Student: The target is an autophagy-related protein from Amblyomma: MSTAEARSFKEQRSLASRKEEVTSIRRRFPSKVPVIVERYAKEKNLPLLDKTKFLVPQELTMSQFVSIVRNRLQISACQSFYLLVDNRSMANLSKTLSDVYAECHDEDGFLYITYASQEMFGV

The starting binder is a nanobody: QVQLVESGGGLVQAEGSLRLSCLVSGDTFSTATLGWYRQAPGKQREFVARILSDGSTYYADSVRGRFTISKDNSKKTLYLQMGSLQPEDTAVYYCRLKNNGHYWGQGTQVTVSS

This is the structural model for those sequences.
Amino acid sequence: MSTAEARSFKEQRSLASRKEEVTSIRRRFPSKVPVIVERYAKEKNLPLLDKTKFLVPQELTMSQFVSIVRNRLQISACQSFYLLVDNRSMANLSKTLSDVYAECHDEDGFLYITYASQEMFGV
Amino acid sequence: QVQLVESGGGLVQAEGSLRLSCLVSGDTFSTATLGWYRQAPGKQREFVARILSDGSTYYADSVRGRFTISKDNSKKTLYLQMGSLQPEDTAVYYCRLKNNGHYWGQGTQVTVSS
Repeated sequence: MSTAEARSFKEQRSLASRKEEVTSIRRRFPSKVPVIVERYAKEKNLPLLDKTKFLVPQELTMSQFVSIVRNRLQISACQSFYLLVDNRSMANLSKTLSDVYAECHDEDGFLYITYASQEMFGV
Repeated sequence: QVQLVESGGGLVQAEGSLRLSCLVSGDTFSTATLGWYRQAPGKQREFVARILSDGSTYYADSVRGRFTISKDNSKKTLYLQMGSLQPEDTAVYYCRLKNNGHYWGQGTQVTVSS
């Protein structure tokens, strides 16, 4: 594969295509939150996930979702791991995916979450 | 560059109303997601409301039905109409613009007396 294959989900798909996909997902799975999980672009210590799209129960907490992603990455308990929303670490991990979705989902209807090995506090 | 300036805060009696404004400089107003957040003393900043570029609106449960977010693309101004105000609404209110980056205003104080 060429070096150009490292494009993000948004760079691979048009806005119209992403919106249509979210509409279909929400119709089929109304209690699930459509989430895109991607590695932070400058991350050096964490592996890539084997998939980027997750359908997550809306009642799940962010702390539970951290555990799910950590387990899928098979990283050690000692490895630092943070989920970033809007390019900053979540301060309140007791929020549900439903709460985070309402606050932070993208124009296309997906909730975008980035993972990194270093804590980041945005703007 | 993008700059945001809030106005309209002040002291108001419980059950009263206020309208906040946020003037946005720059060319990305109409295509950006805009929102209001607030921070009460000793608490973390919390989401209040946001409006997407297509006009869709979302509210925190604590303000749904009492606050209305709106925007005027021609004036590049974001609004928050706050009604039925209670003392727990006392906070510094910040406007936010999201596009490829995140931009915050300096905030405006809202104080609701009992």

Where do they meet?

Tutor: At a largely acidic site on the target, including Asp99 and Tyr101 to Cys104 in a helix, and Asp86 and His105 to Glu107 in loops. Numbering runs sequentially along each chain rather than by an antibody scheme. Every structure and every shift in binding here is computed, not measured. Each mutant is compared with the parent sequence, meaning the best design so far.

Student: Is binding preserved, improved or reduced by Thr33Ala, in the binder's CDR1?

Tutor: Reduced, in the prediction. Thr33 hydrogen-bonds to the target's Glu107. Alanine has no hydroxyl to offer that carboxylate, which may be why the mutant finds no reliable pose.

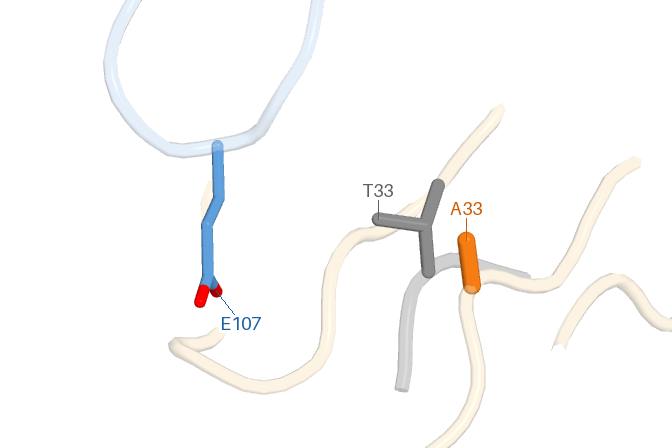
Thr33Ala beside the target's Glu107, with the old side chain gray, the new one orange and target residues blue. Here and below, any dashes link polar atoms that lie close in one sampled model; the text goes by what most predictions agree on, which may be fewer bonds.

Student: How does Leu52Thr, in CDR2, alter the interaction?

Tutor: The predicted interaction is diminished. Leu52 rests against the target's Glu107, and with threonine the complex cannot be placed confidently. A shorter, more polar side chain probably covers the glutamate's carbon stem less well.

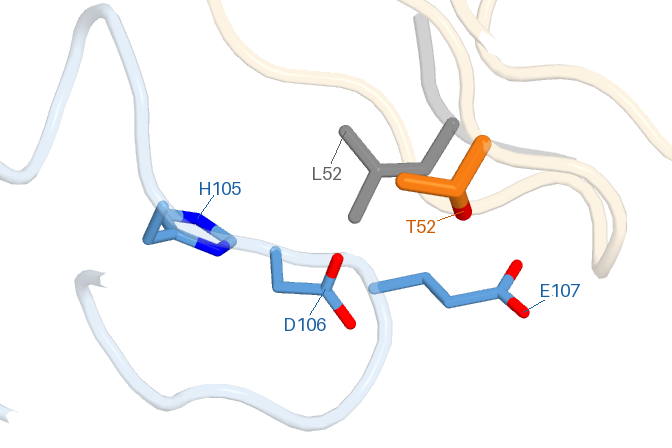
Leu52Thr with the target's His105, Asp106 and Glu107.

Student: Is Leu52Phe a weaker or stronger partner?

Tutor: Much weaker, the model suggests. Phenylalanine is hydrophobic like leucine, yet no dependable pose emerges. Its rigid ring may not fit where leucine meets the target's Glu107.

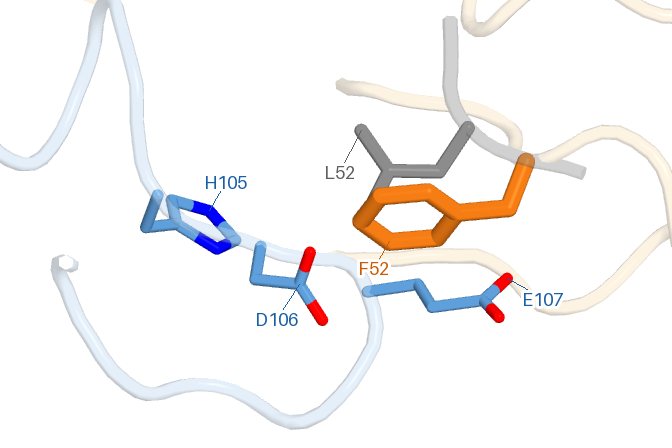
Leu52Phe near the target's His105, Asp106 and Glu107.

Student: What is the effect of His102Tyr, in the binder's CDR3?

Tutor: Favourable: predicted binding improves. Histidine lies against the target's Asp86 and hydrogen-bonds to its backbone. Tyrosine keeps the packing and bonds to the side chain instead. Either that bond or the larger ring could help. His102Tyr joins the parent sequence.

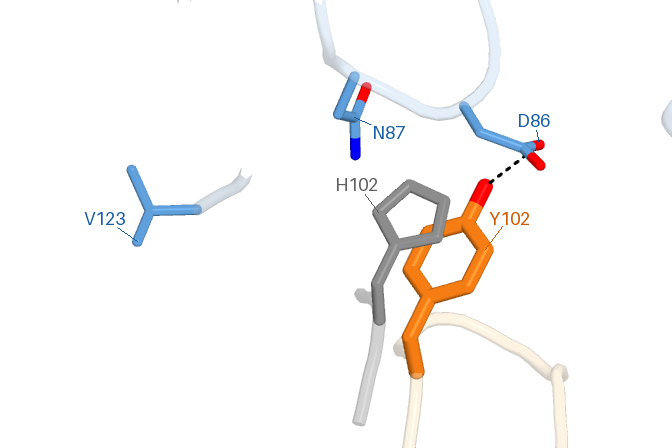
His102Tyr with the target's Asp86, Asn87 and Val123.

Student: Is Lys98Val, also in CDR3, worse than the parent sequence?

Tutor: Yes, it is predicted to be far worse. Lys98 forms a salt bridge with the target's Asp86, whereas the valine mutant has no convincing pose. Valine lacks both the charge and the reach, and either could matter.

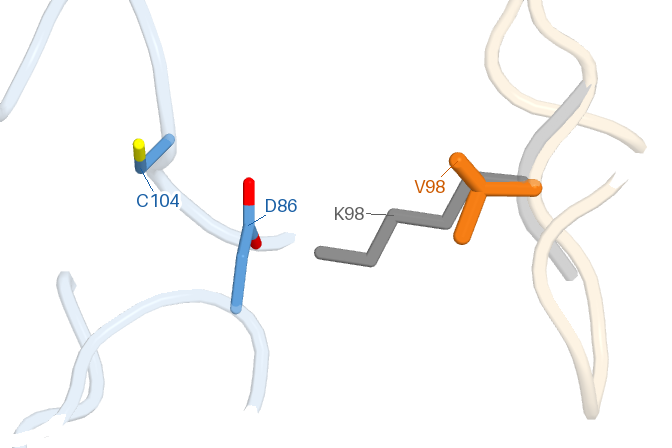
Lys98Val laid onto the earlier design's pose, with the target's Asp86 and Cys104.

Student: Does Leu52Tyr preserve, improve or reduce binding?

Tutor: It greatly reduces computed binding. Leucine's fit against the target's Glu107 gives way to an uncertain pose. As with phenylalanine, the ring seems the likely problem, and adding a hydroxyl does not rescue it.

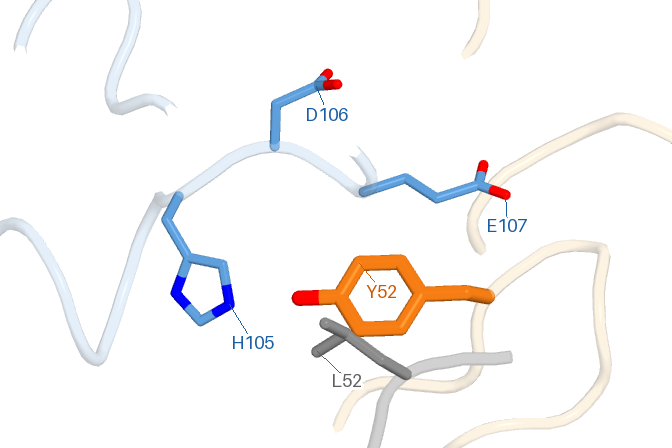
Leu52Tyr alongside the target's His105, Asp106 and Glu107.

Student: What does Tyr102Asn do to the interaction?

Tutor: It diminishes it, according to the model. Tyrosine both touches and hydrogen-bonds to the target's Asp86, while asparagine keeps no lasting contact. Its amide can donate hydrogen bonds, but the side chain may be too small to engage here.

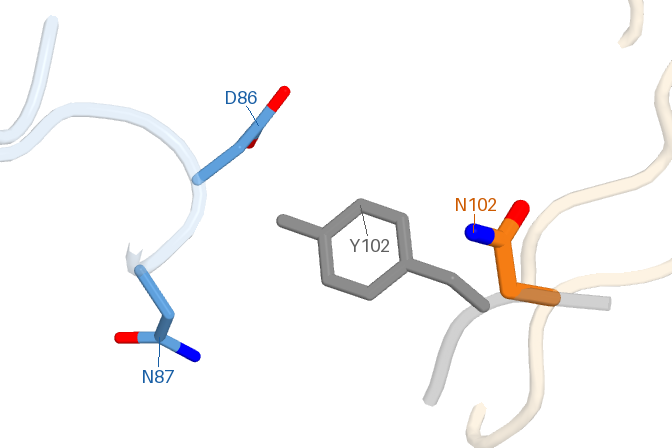
Tyr102Asn with the target's Asp86 and Asn87.

Student: Does Tyr102Ile make a weaker or stronger partner?

Tutor: Apparently neither: the prediction is about level. Isoleucine gives up the hydrogen bond but still leans on the target's Asp86, which suggests that packing can suffice. The parent sequence keeps tyrosine.

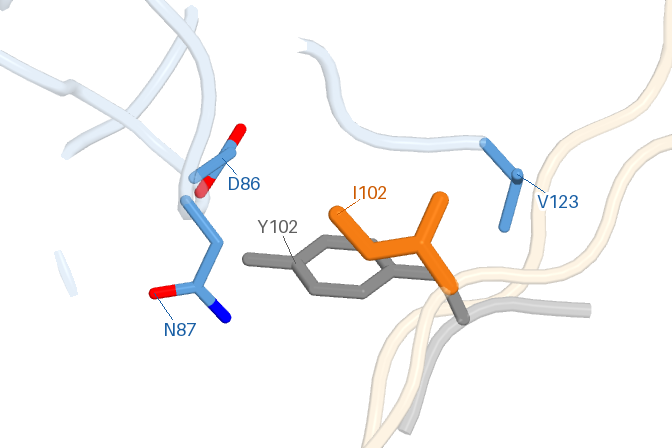
Tyr102Ile near the target's Asp86, Asn87 and Val123.

Student: How would you characterise Tyr102Pro?

Tutor: Very unfavourable: modelled binding suffers badly. Proline leaves the target's Asp86 and only grazes its Val123. The binder's Tyr58 also loses its hydrogen bond to the target's His105. Proline restricts the backbone, so it may reshape CDR3 and shift the whole binder.

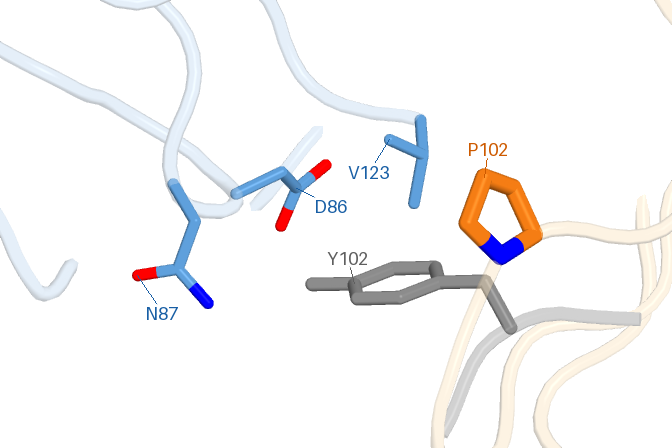
Tyr102Pro with the target's Asp86, Asn87 and Val123.

Student: Does Ser53Gly, in CDR2, bind worse than the parent sequence?

Tutor: Yes, far worse by prediction. Ser53 hydrogen-bonds to the target's Glu107 through both backbone and hydroxyl, and with glycine no clear pose is found. Glycine removes the hydroxyl and may also loosen the loop that presents the backbone.

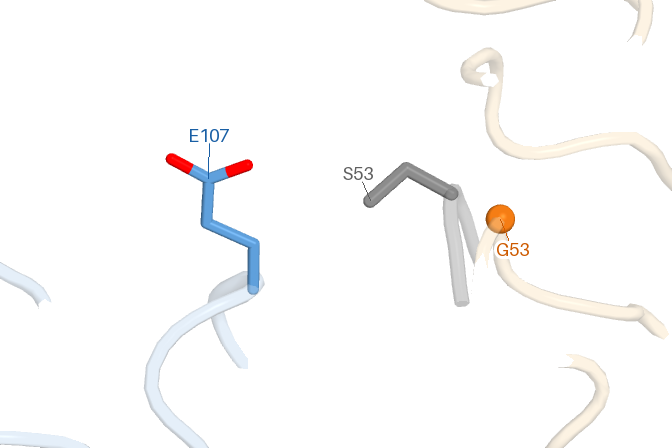
Ser53Gly beside the target's Glu107.

Student: Is binding preserved, improved or reduced following Tyr58Trp, in CDR2?

Tutor: Improved, as computed. Tyr58 lies against the target's His105 and hydrogen-bonds to it. Tryptophan does the same and also spreads over the target's Tyr101 and Ala102, so its broader ring plausibly covers the helix better. The binder's framework Tyr37 also gains packing and a hydrogen bond with the target's Glu103. The parent sequence now carries Tyr58Trp and His102Tyr.

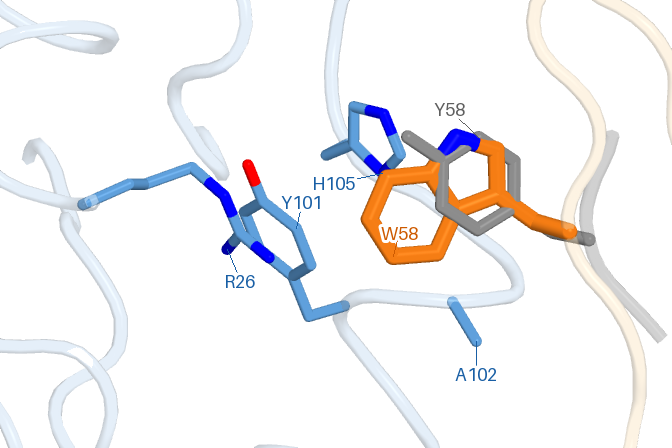
Tyr58Trp with the target's Arg26, Tyr101, Ala102 and His105.

Student: How does Arg96Thr, in CDR3, alter the interaction?

Tutor: It leaves the predicted interaction about the same. In the starting design, Arg96 forms a salt bridge with the target's Asp86 and sits near its like-charged Arg88. In the current parent it has no persistent contact, and neither does threonine. The binder's Tyr102 loses its hold on Asp86, and the contacts do not explain why that costs so little. Arg96 stays.

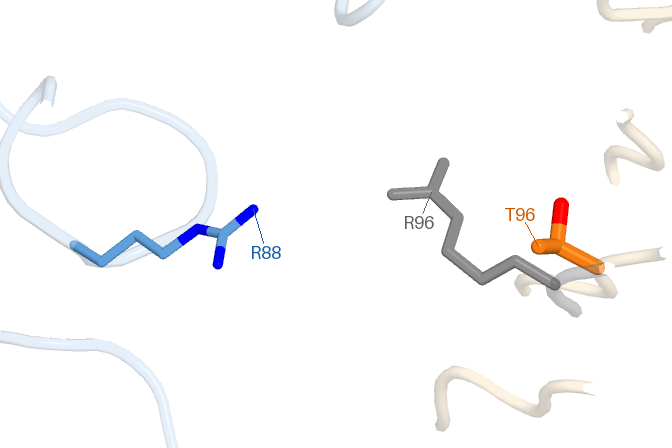
Arg96Thr near the target's Arg88.

Student: Is Ser53Lys a weaker or stronger partner?

Tutor: Weaker, it appears from the model. Lysine might seem a natural match for the target's Glu107, but it makes no stable contact. Serine's hydrogen bonds vanish, as does the one from the binder's Thr33. This glutamate seems to want short donors held close by.

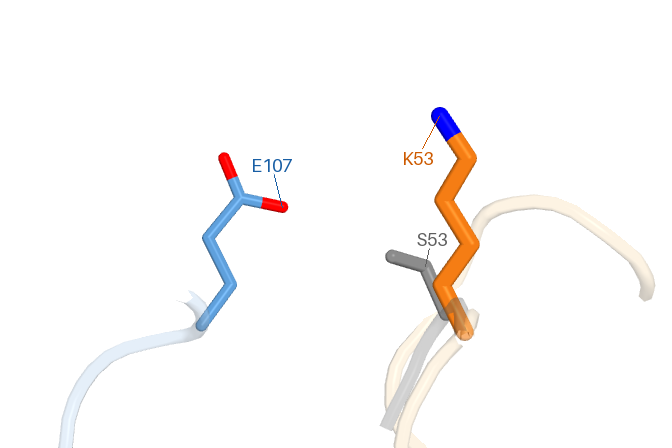
Ser53Lys with the target's Glu107.

Student: What is the effect of Arg50Asn, in CDR2?

Tutor: Strongly unfavourable: predicted binding falls sharply. Arg50 hydrogen-bonds to the backbone of the target's Tyr101, Ala102, Glu103 and His105, and to the His105 side chain, while lying along Glu103 to His105. The end of a helix exposes carbonyl oxygens, which suit a positive guanidinium group. Asparagine is short and neutral, probably cannot gather them, and yields no trustworthy pose.

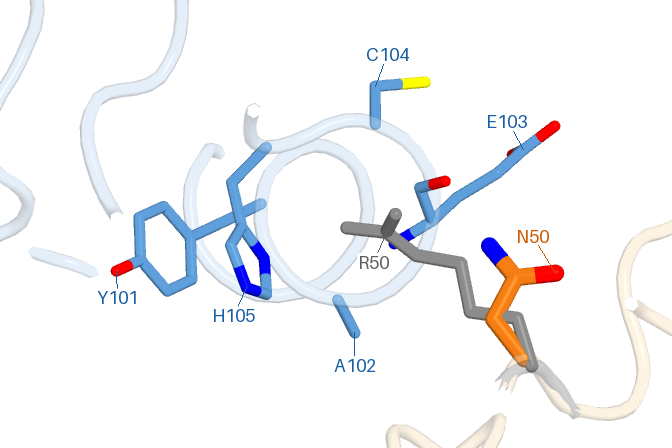
Arg50Asn laid onto the earlier design's pose, with the target's Tyr101 through His105.

Student: Is Thr33Asn worse than the parent sequence?

Tutor: Yes, it is expected to bind worse. Threonine's hydrogen bond to the target's Glu107 disappears, and asparagine forms nothing steady in its place. Taken with alanine, this suggests the position needs a donor with the right geometry.

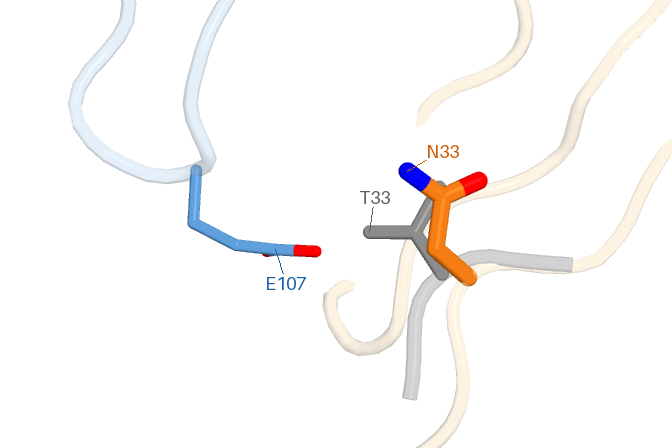
Thr33Asn beside the target's Glu107.

Student: Does Tyr102Phe preserve, improve or reduce binding?

Tutor: It roughly preserves predicted binding. Without the hydroxyl there is no hydrogen bond, but the ring still rests on the target's Asp86. That agrees with isoleucine: the bond looks dispensable. Tyrosine remains in the parent.

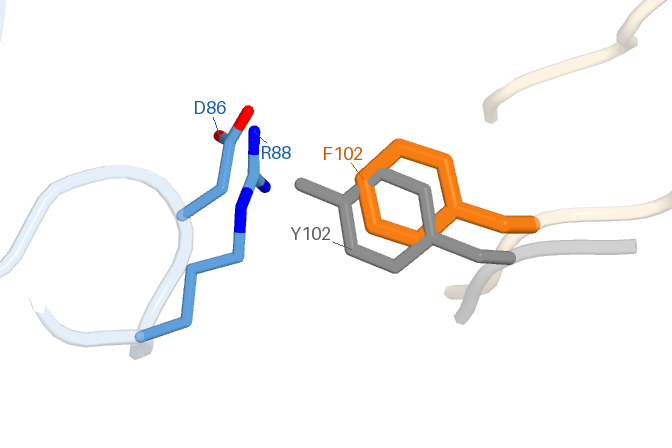
Tyr102Phe with the target's Asp86 and Arg88.

Student: How does Asp54Gln, in CDR2, affect the interaction?

Tutor: The computed interaction is diminished. Asp54 sits near the target's Glu107, so removing its negative charge could be expected to help. Yet glutamine merely brushes the target's Lys19 and Glu107, and the binder's Tyr37 loses its hydrogen bond to the target's Glu103. Aspartate may support the loop's shape, though the contacts do not settle that.

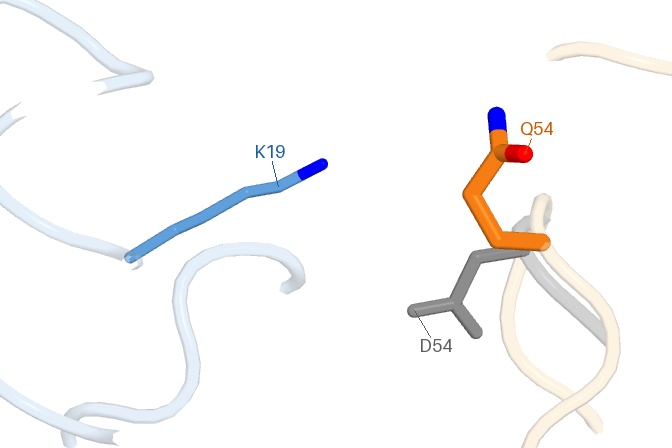
Asp54Gln near the target's Lys19.

Student: Would Leu52Ile be a weaker or stronger partner?

Tutor: Weaker, going by the prediction. Isoleucine only skims the target's His105 and Glu107, and the hydrogen bonds to Glu107 from the binder's Thr33 and Ser53 backbone are lost. It matches leucine in size but branches closer to the backbone, as threonine does, so shape appears to matter.

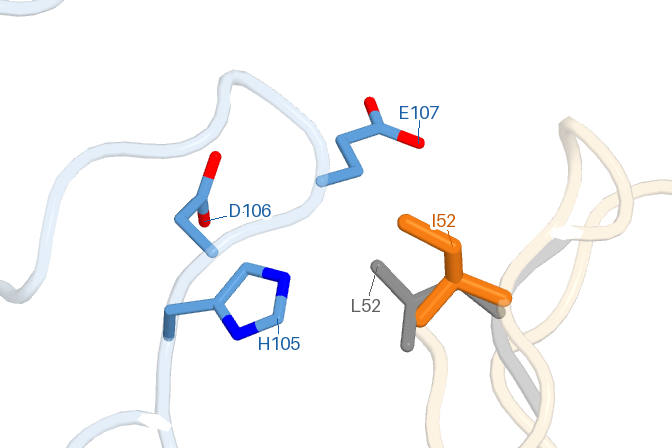
Leu52Ile with the target's His105, Asp106 and Glu107.

Student: How would you characterise Tyr102Arg?

Tutor: Neutral: predicted binding is about the same. Arginine replaces tyrosine's contacts with a salt bridge to the target's Asp86 and a hydrogen bond to its backbone, and the binder's Lys98 gains packing there. It also approaches the target's Arg88, and that repulsion may offset the gains. Tyrosine is retained.

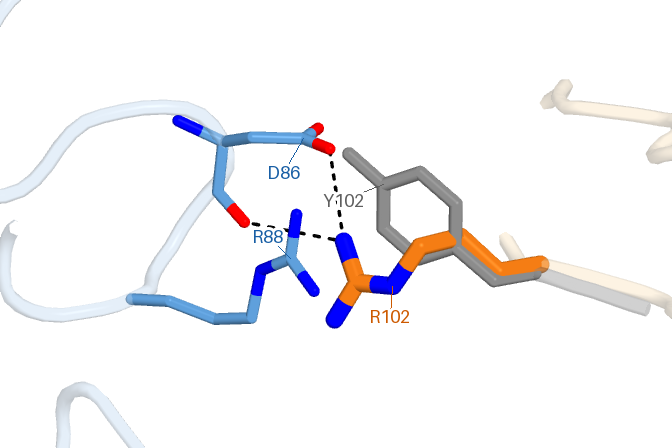
Tyr102Arg beside the target's Asp86 and Arg88.

Student: Which design comes out best overall?

Tutor: The one carrying Tyr58Trp and His102Tyr: QVQLVESGGGLVQAEGSLRLSCLVSGDTFSTATLGWYRQAPGKQREFVARILSDGSTWYADSVRGRFTISKDNSKKTLYLQMGSLQPEDTAVYYCRLKNNGYYWGQGTQVTVSS

It is predicted to bind far better than the starting design, although confidence in its modelled interface is only moderate.

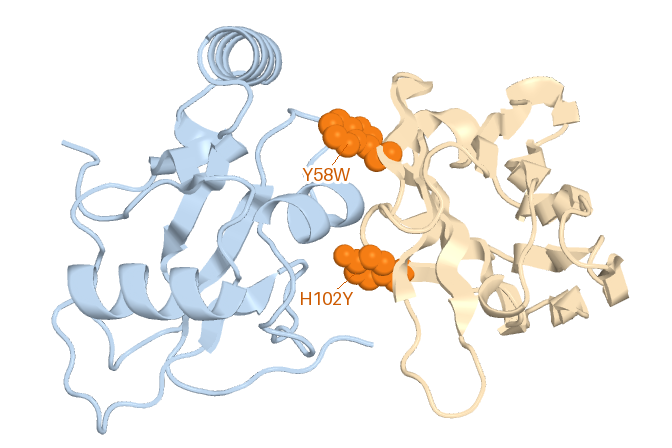
The whole final complex, with the target pale blue, the binder pale orange and the side chains that differ from the start as orange spheres.

Student: So what does this target want from a binder?

Tutor: Around the target's Tyr101 to His105, the predictions favour arginine at binder position 50 to engage the backbone, and the broad ring of tryptophan at 58. The framework's Tyr37 and Phe47 also touch this helix, though neither is varied.

At the target's Glu107, they favour small hydroxyl donors, the binder's Thr33 and Ser53, with Leu52 packed alongside. Aspartate at 54 does better than glutamine despite its charge.

Near the target's Asp86, they favour a substantial side chain at binder position 102: tyrosine, phenylalanine, isoleucine and arginine do about equally well. Histidine also touches Asp86 but trails tyrosine, so contact alone is not the whole story. Lysine is much preferred to valine at 98, although its early salt bridge is not a steady feature of the final model, while position 96 tolerates threonine.

The predictions argue against rings or early branching at 52, glycine or lysine at 53, alanine or asparagine at 33, asparagine at 50, and proline or asparagine at 102. Acidic as the site is, the added positive charges tried here bring no predicted gain, and close fit seems to count for more.